# A helical minibinder against a bacterial methylated-DNA--protein-cysteine methyltransferase

The starting design is an 86-residue minibinder that rests its first and third helices on a bacterial methylated-DNA--protein-cysteine methyltransferase. All structures and effects on binding described here come from computation, not from measurement.

Target sequence: MTFYYKKMHSPIGELTLIAAENSLTAVLWENDELPAARFHPHEEDQHHTILIEAERQLGEYFAGQRQQFALPLTFIGTEFQKKVWSALIAIPFGETRSYRQIAQQIGHPDAVRAVGAANGRNPLPIFAPCHRVIGSNGKLTGFAGGLTNKAFLLRLEGGQQRV

Starting design: MSRAERDAEKLFRLYTRKRAVLARETERARRTGDPRKRRNLLNAYRAMAKLGKKVRGAFLRSGRPRMARNVEILLRLNMEIAESLQ

Folding the sequences together gives this model.
Amino acid sequence: MTFYYKKMHSPIGELTLIAAENSLTAVLWENDELPAARFHPHEEDQHHTILIEAERQLGEYFAGQRQQFALPLTFIGTEFQKKVWSALIAIPFGETRSYRQIAQQIGHPDAVRAVGAANGRNPLPIFAPCHRVIGSNGKLTGFAGGLTNKAFLLRLEGGQQRV
Amino acid sequence: MSRAERDAEKLFRLYTRKRAVLARETERARRTGDPRKRRNLLNAYRAMAKLGKKVRGAFLRSGRPRMARNVEILLRLNMEIAESLQ
């Protein structure tokens, strides 16, 4: 299976979008290395239909014109990880959940730490909104893209919901 | 794309790159607790705030108020982070 990537500029830095033939499989933060063993073989493709559409939807999201994504996503991970990542997609724009709420939702209420670890390993940030999961005390934790990016995304979503 | 829009985007790319570097250095400094790094970080946040204001103004002048709003969010967030380093 060949993977394709495209870079785009954003308010949180340069993002790398990675697709398989028919779906988006990863979004990398600016300082992340492309994990070559996971995405092999891979090549840059500025014209890949999924990557063009992902870039368009992210652009609309950052511009305040989009609150939901409509793009085929493929999660690569364990069955437990996929349950967590799928639960993230259900969190509406402008809302948050605790790690405990996610653990309860996926039927593993005693696995709160494991949910946090899976949330931090989310391969599709923003599309699967791991930034919408926060600690029960309201503090920002467990975010692979860095806490400042998580704070930006939350404020972007909250600012658009306020009157 | 107008020259004003190209200039605003060029400034914005410089700003977001500096922000990404500074965010990493802030996380590292919090783990180590080095007081010399803290002073250098505070100076860097002040310089970044000046650049961010230029970028916000450039987006407003080029008719991009939603991008200016994104920069405003970043400015406020970075100010709060800098205050936490005091």

On helix 1, binder residues F12, R13 and T16 gather around the target segment H9, S10 and P11. Further along, R19 forms a hydrogen bond with target N149, and R24 lies against target N31. On helix 3, binder residues N70, I73, L74 and L77 surround F152 of a target helix, while E80 pairs with target R155 and I81 meets target T148. Each trial mutates the best design so far, called the template, and is judged against it.

## Helix 1 beside target P11 and N149

In trial 1, F12R is predicted to be strongly deleterious. The binder's phenylalanine covers target H9, S10 and P11, whereas the arginine variant cannot be placed on the target with confidence. Histidine and proline rings are good partners for an aromatic face, and a flexible, charged side chain probably replaces that packing poorly.

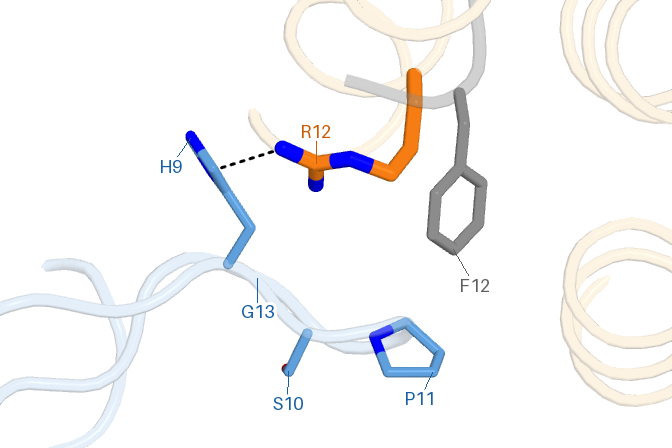
F12R beside target H9, S10, P11 and G13, with the old side chain in gray, the new one in orange and the target's residues in blue. Dashes in these pictures mark polar contacts in a single prediction; the text follows the consensus of the predictions, so the two can differ.

Predicted binding is essentially unchanged by R19V in trial 2. The arginine's hydrogen bond to target N149 disappears, and the shorter valine finds no lasting partner. That bond seems to be worth little, perhaps because water serves both groups about as well. With no clear gain, the template keeps R19.

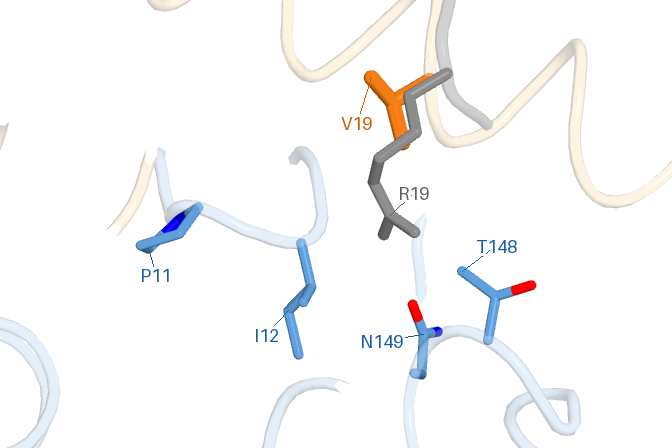
R19V with target P11, I12, T148 and N149.

## Helix 3 along target F152 and R155

Trial 3 introduces L74E, which is predicted to bind worse. The leucine sits against the ring of target F152, and with glutamate in its place no reliable binding arrangement emerges. A likely reason is that a carboxylate must shed water to approach the ring and receives little in return.

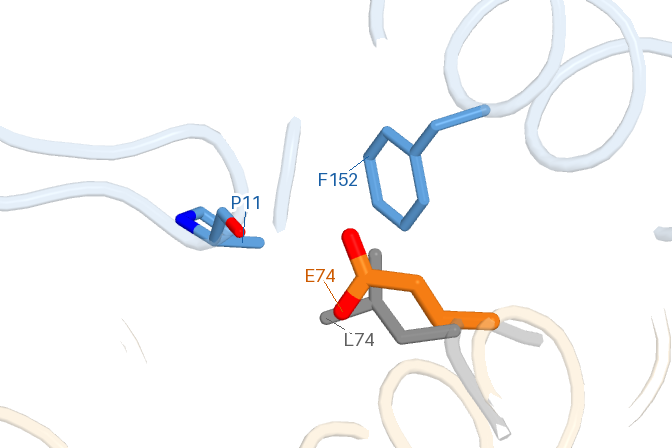
L74E near target P11 and F152, with the variant superimposed on the template's pose.

L77G, in trial 4, is predicted to diminish binding sharply. Binder L77 fits among target T148, A151, F152 and R155, spanning successive turns of the target helix, while the glycine variant has no well-defined placement. Glycine removes the side chain that fills this space and also tends to destabilize helices, so both packing and folding may suffer.

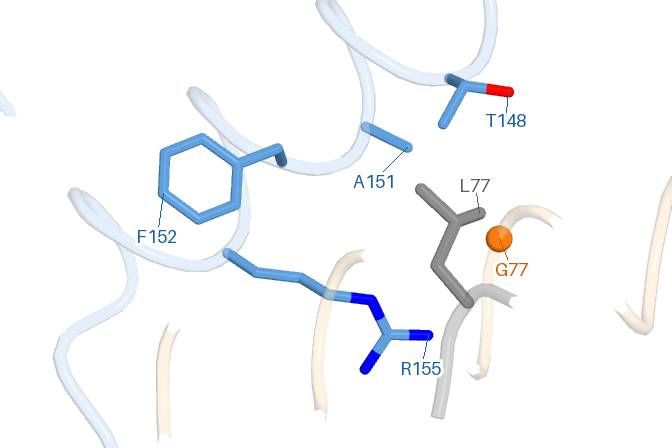
L77G among target T148, A151, F152 and R155.

With R76E in trial 5, predicted binding is greatly improved. The original arginine only grazes target R155, bringing like charges together, whereas glutamate forms a salt bridge with it. Elsewhere, binder E80 gains a salt bridge to target R162, and binder R19 loses its hydrogen bond to target N149. The gain plausibly comes from turning repulsion into attraction beside a basic part of the target. R76E is carried forward in the new template.

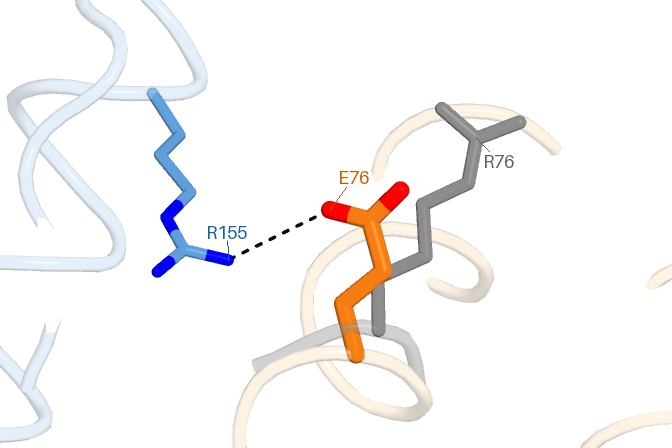
R76E next to target R155.

Trial 6 tests R69F, which is predicted to be neutral. Binder R69 has no persistent contact with the target. Phenylalanine reaches target G159, but binder E80 gives up its salt bridge to target R162 and its hydrogen bond to the backbone of target V163. The new packing and the lost polar contacts may roughly cancel, and the mutation is not kept.

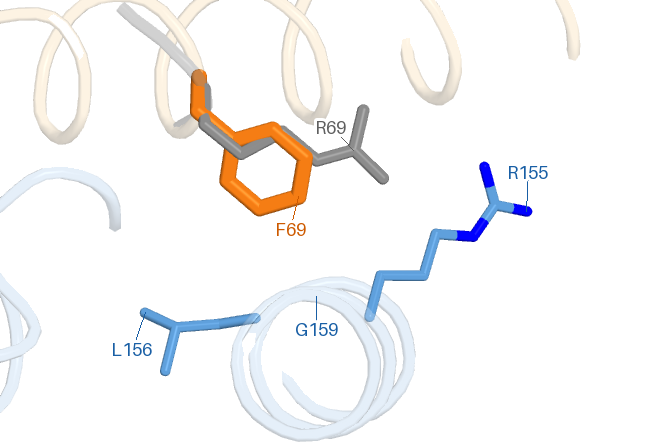
R69F with target R155, L156 and G159.

The N70E variant of trial 7 is far inferior by the score. Asparagine nestles against target P11 and F152 and forms a hydrogen bond with the backbone of target F62, whereas the variant's position on the target is uncertain. An amide can donate a hydrogen bond to a backbone carbonyl, which a carboxylate cannot. Glutamate is also longer and charged, and so probably fits this niche badly.

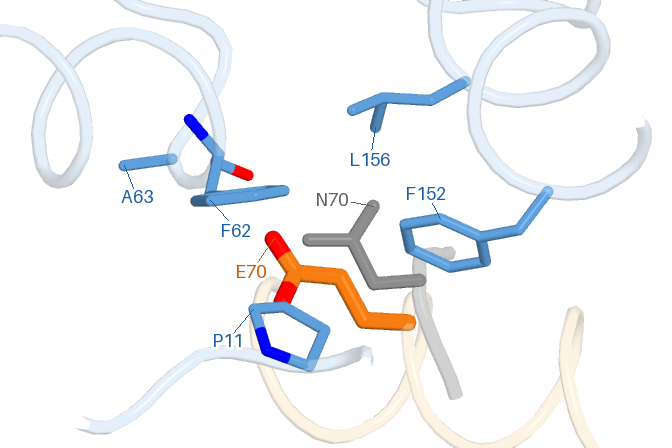
N70E among target P11, F62, A63, F152 and L156.

## The target's loops and C-terminal region

In trial 8, A20L is predicted to bind much worse. The alanine on binder helix 1 only brushes target E30, and the leucine variant yields no dependable complex. So light a contact does not explain the loss, although a bulky nonpolar group might crowd the acidic loop while offering it no hydrogen bond.

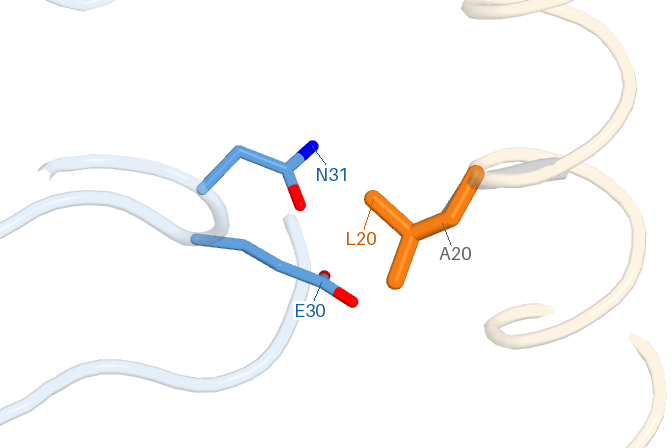
A20L near target E30 and N31, with the variant overlaid on the template's pose.

Predicted binding is severely reduced by L77R in trial 9. In this template the leucine touches target T148, A151, F152, R155 and V163, and arginine leaves the binder without a convincing docked position. Its charge would lie in a largely nonpolar site, close to target R155. Together with L77G, this suggests that the position needs hydrophobic bulk, which a long side chain alone does not supply.

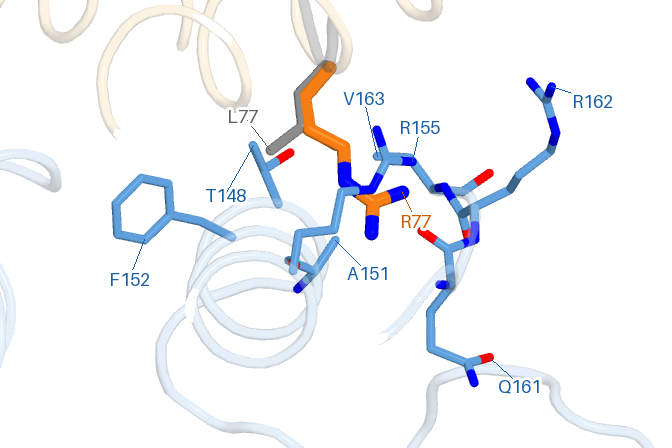
L77R overlaid on the template's pose, with target T148, A151, F152, R155 and Q161 to V163.

R24T, the mutation in trial 10, is predicted to be highly deleterious. Binder R24 both lies against target N31 and forms a hydrogen bond with it, while threonine scarcely reaches that residue. On helix 3, binder L77 also loses contact with target T148. The arginine's length appears to secure helix 1 to this loop, and shortening it may shift the binder as a whole.

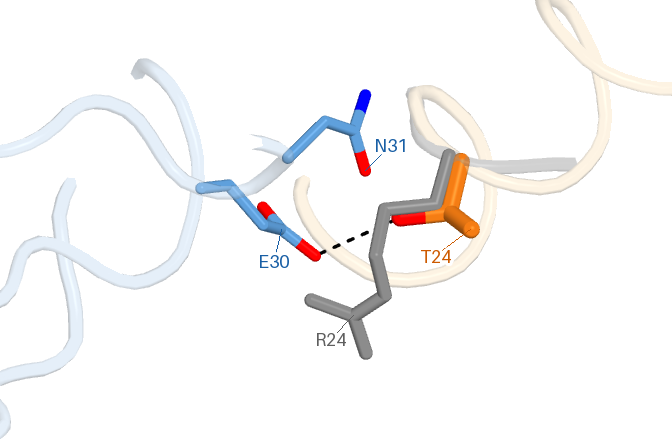
R24T beside target E30 and N31, with the earlier binder superimposed on the new pose.

Trial 11 applies F12R to the template carrying E76, and the variant is predicted to bind far worse. The arginine makes a hydrogen bond to the backbone of target S10 in place of the ring's packing against target H9 and P11. Binder T16 also parts from target H9, binder R66 from target G64, and binder R24 loses its hydrogen bond to target N31. As in trial 1, the aromatic ring seems important for seating the binder, and the new polar contact does not compensate.

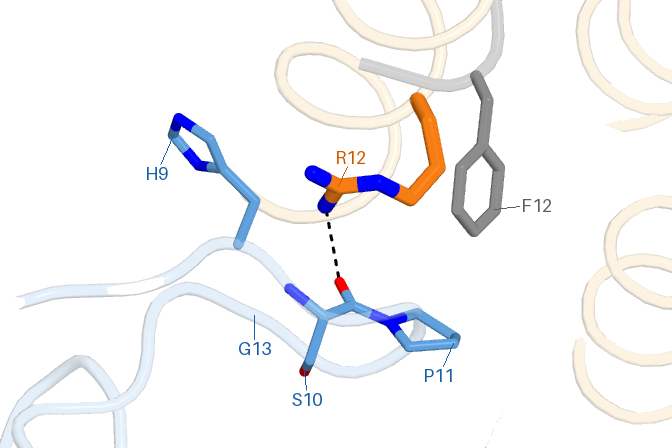
F12R with target H9, S10, P11 and G13.

In trial 12, E80W is predicted to diminish binding greatly. The glutamate forms salt bridges with target R155 and R162 and a hydrogen bond with the backbone of target V163. No trustworthy arrangement is found with tryptophan. A large neutral ring cannot balance the arginines' charge, which supports the inference that this patch favors acidic partners.

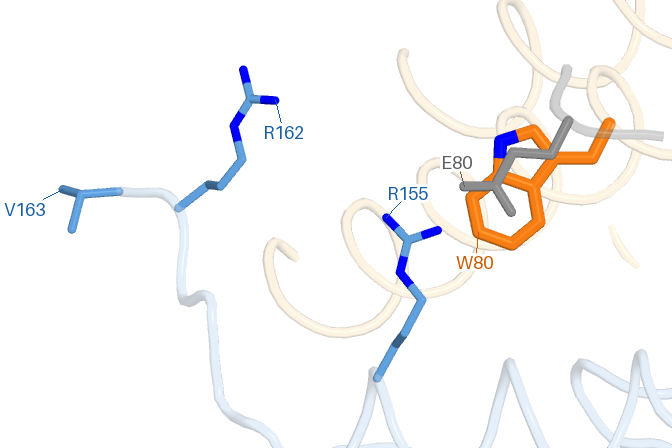
E80W beside target R155, R162 and V163.

A20N leaves predicted binding about the same in trial 13. Where alanine hardly meets target E30, asparagine rests against it and forms hydrogen bonds with it and with the backbone of target I12. Binder R19 regains its bond to target N149, while binder E80 loses its bond to the backbone of target V163. Since asparagine is tolerated and leucine is not, polarity probably matters here, though the new bonds may only repay the cost of displacing water. The template retains A20.

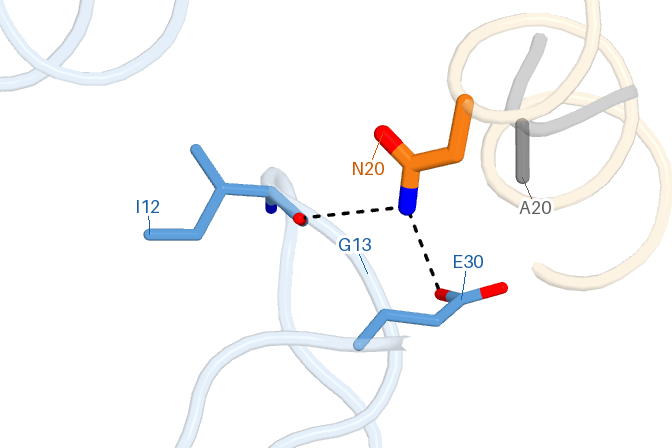
A20N with target I12, G13 and E30.

## The rim near target F143 and G159

Trial 14 brings R30L, which is predicted to be beneficial. Binder R30, toward the end of helix 1, has no stable partner on the target, whereas leucine settles against target F143. The gain comes despite the loss of the salt bridge between binder E80 and target R162, and probably reflects the covering of an aromatic loop residue with a nonpolar side chain. R30L joins R76E in the template.

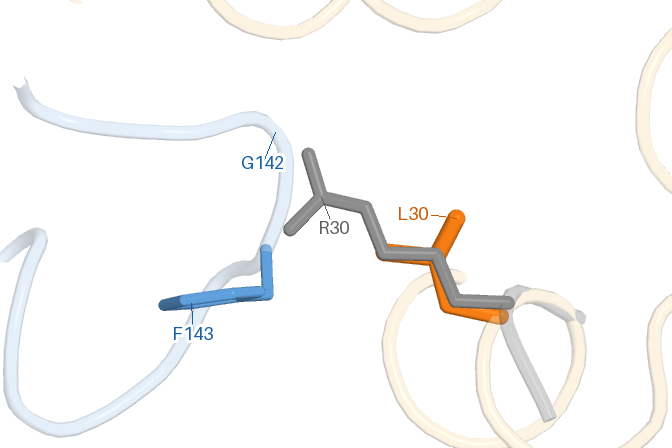
R30L near target G142 and F143, with the earlier binder overlaid on the new pose.

On this template, R69F in trial 15 is inferior by the score. As in trial 6, phenylalanine reaches target G159 where arginine has no lasting contact, but now binder R24 loses both its hydrogen bond and its packing with target N31. In both trials the added contact comes with losses elsewhere, so accommodating the ring may disturb the binder's fit. R69 stays.

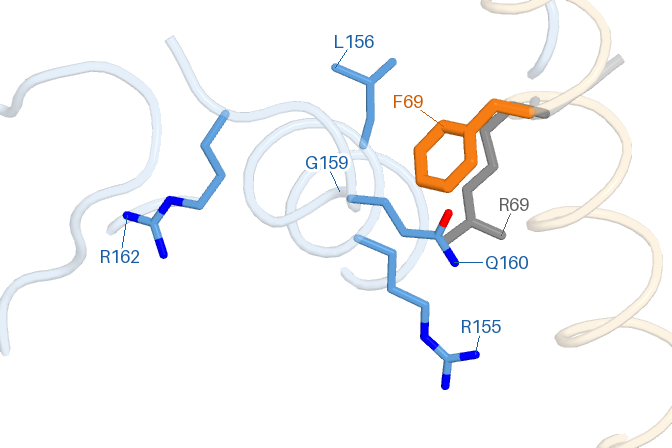
R69F with target R155, L156, G159, Q160 and R162.

A23L, in trial 16, is predicted to boost binding. The alanine only skims target A144 and G145, while the longer leucine extends to target F143. Binder positions 23 and 30 lie two turns apart on the same face of helix 1, so their leucines plausibly cover more of the ring together than L30 does alone. The mutation is kept.

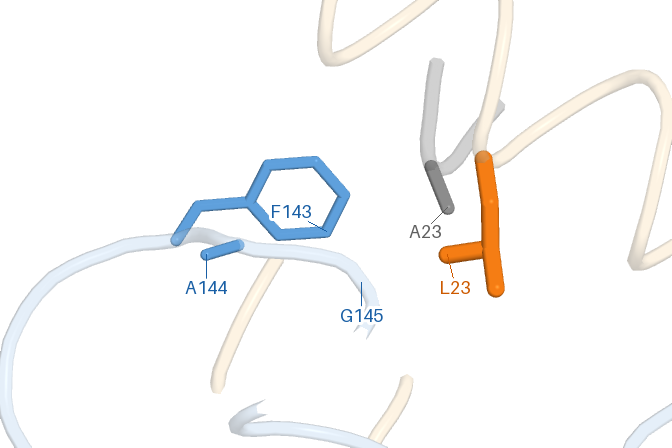
A23L beside target F143, A144 and G145.

## The interface as a whole

The best design carries A23L/R30L/R76E. It is predicted to bind far better than the starting design, and its interface is modelled with confidence.

Final design: MSRAERDAEKLFRLYTRKRAVLLRETERALRTGDPRKRRNLLNAYRAMAKLGKKVRGAFLRSGRPRMARNVEILLELNMEIAESLQ

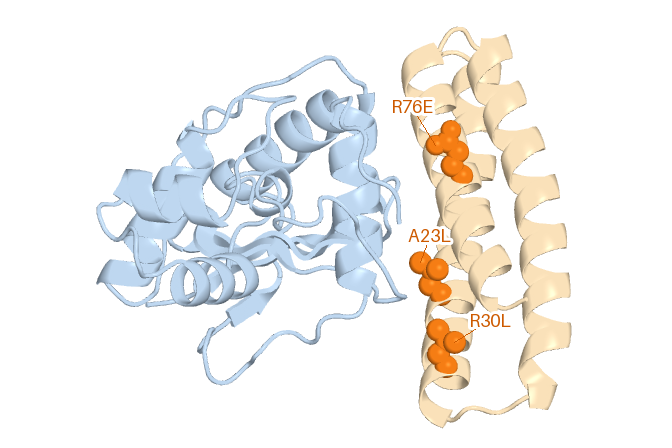
The final complex, with the target in pale blue, the binder in pale orange and the side chains changed by A23L/R30L/R76E as orange spheres.

The predictions favor a binder that covers the target's ring-bearing residues with nonpolar side chains. On helix 1, this means an aromatic F12 against target H9 and P11, and leucines at 23 and 30 against target F143, which binder T26, E27 and I81 also touch in the final complex. On helix 3, it means leucines at 74 and 77 against target F152, alongside the untested I73.

Around this packing, the favored polar residues match their partners in charge and reach: glutamates at binder positions 76 and 80 for target R155, a compact neutral amide at 70 for the backbone of target F62, and a long arginine at 24 for target N31. Binder position 19 accepts arginine or valine, and position 20 alanine or asparagine.

The predictions disfavor charge at binder positions 12, 70, 74 and 77, glycine at 77, threonine at 24, leucine at 20, and arginine at 76 or tryptophan at 80 in place of the acids. Added contacts are not sufficient in themselves, as phenylalanine at 69 and asparagine at 20 show. The predicted gains come from complementing the charge of target R155 and from extending hydrophobic packing onto target F143.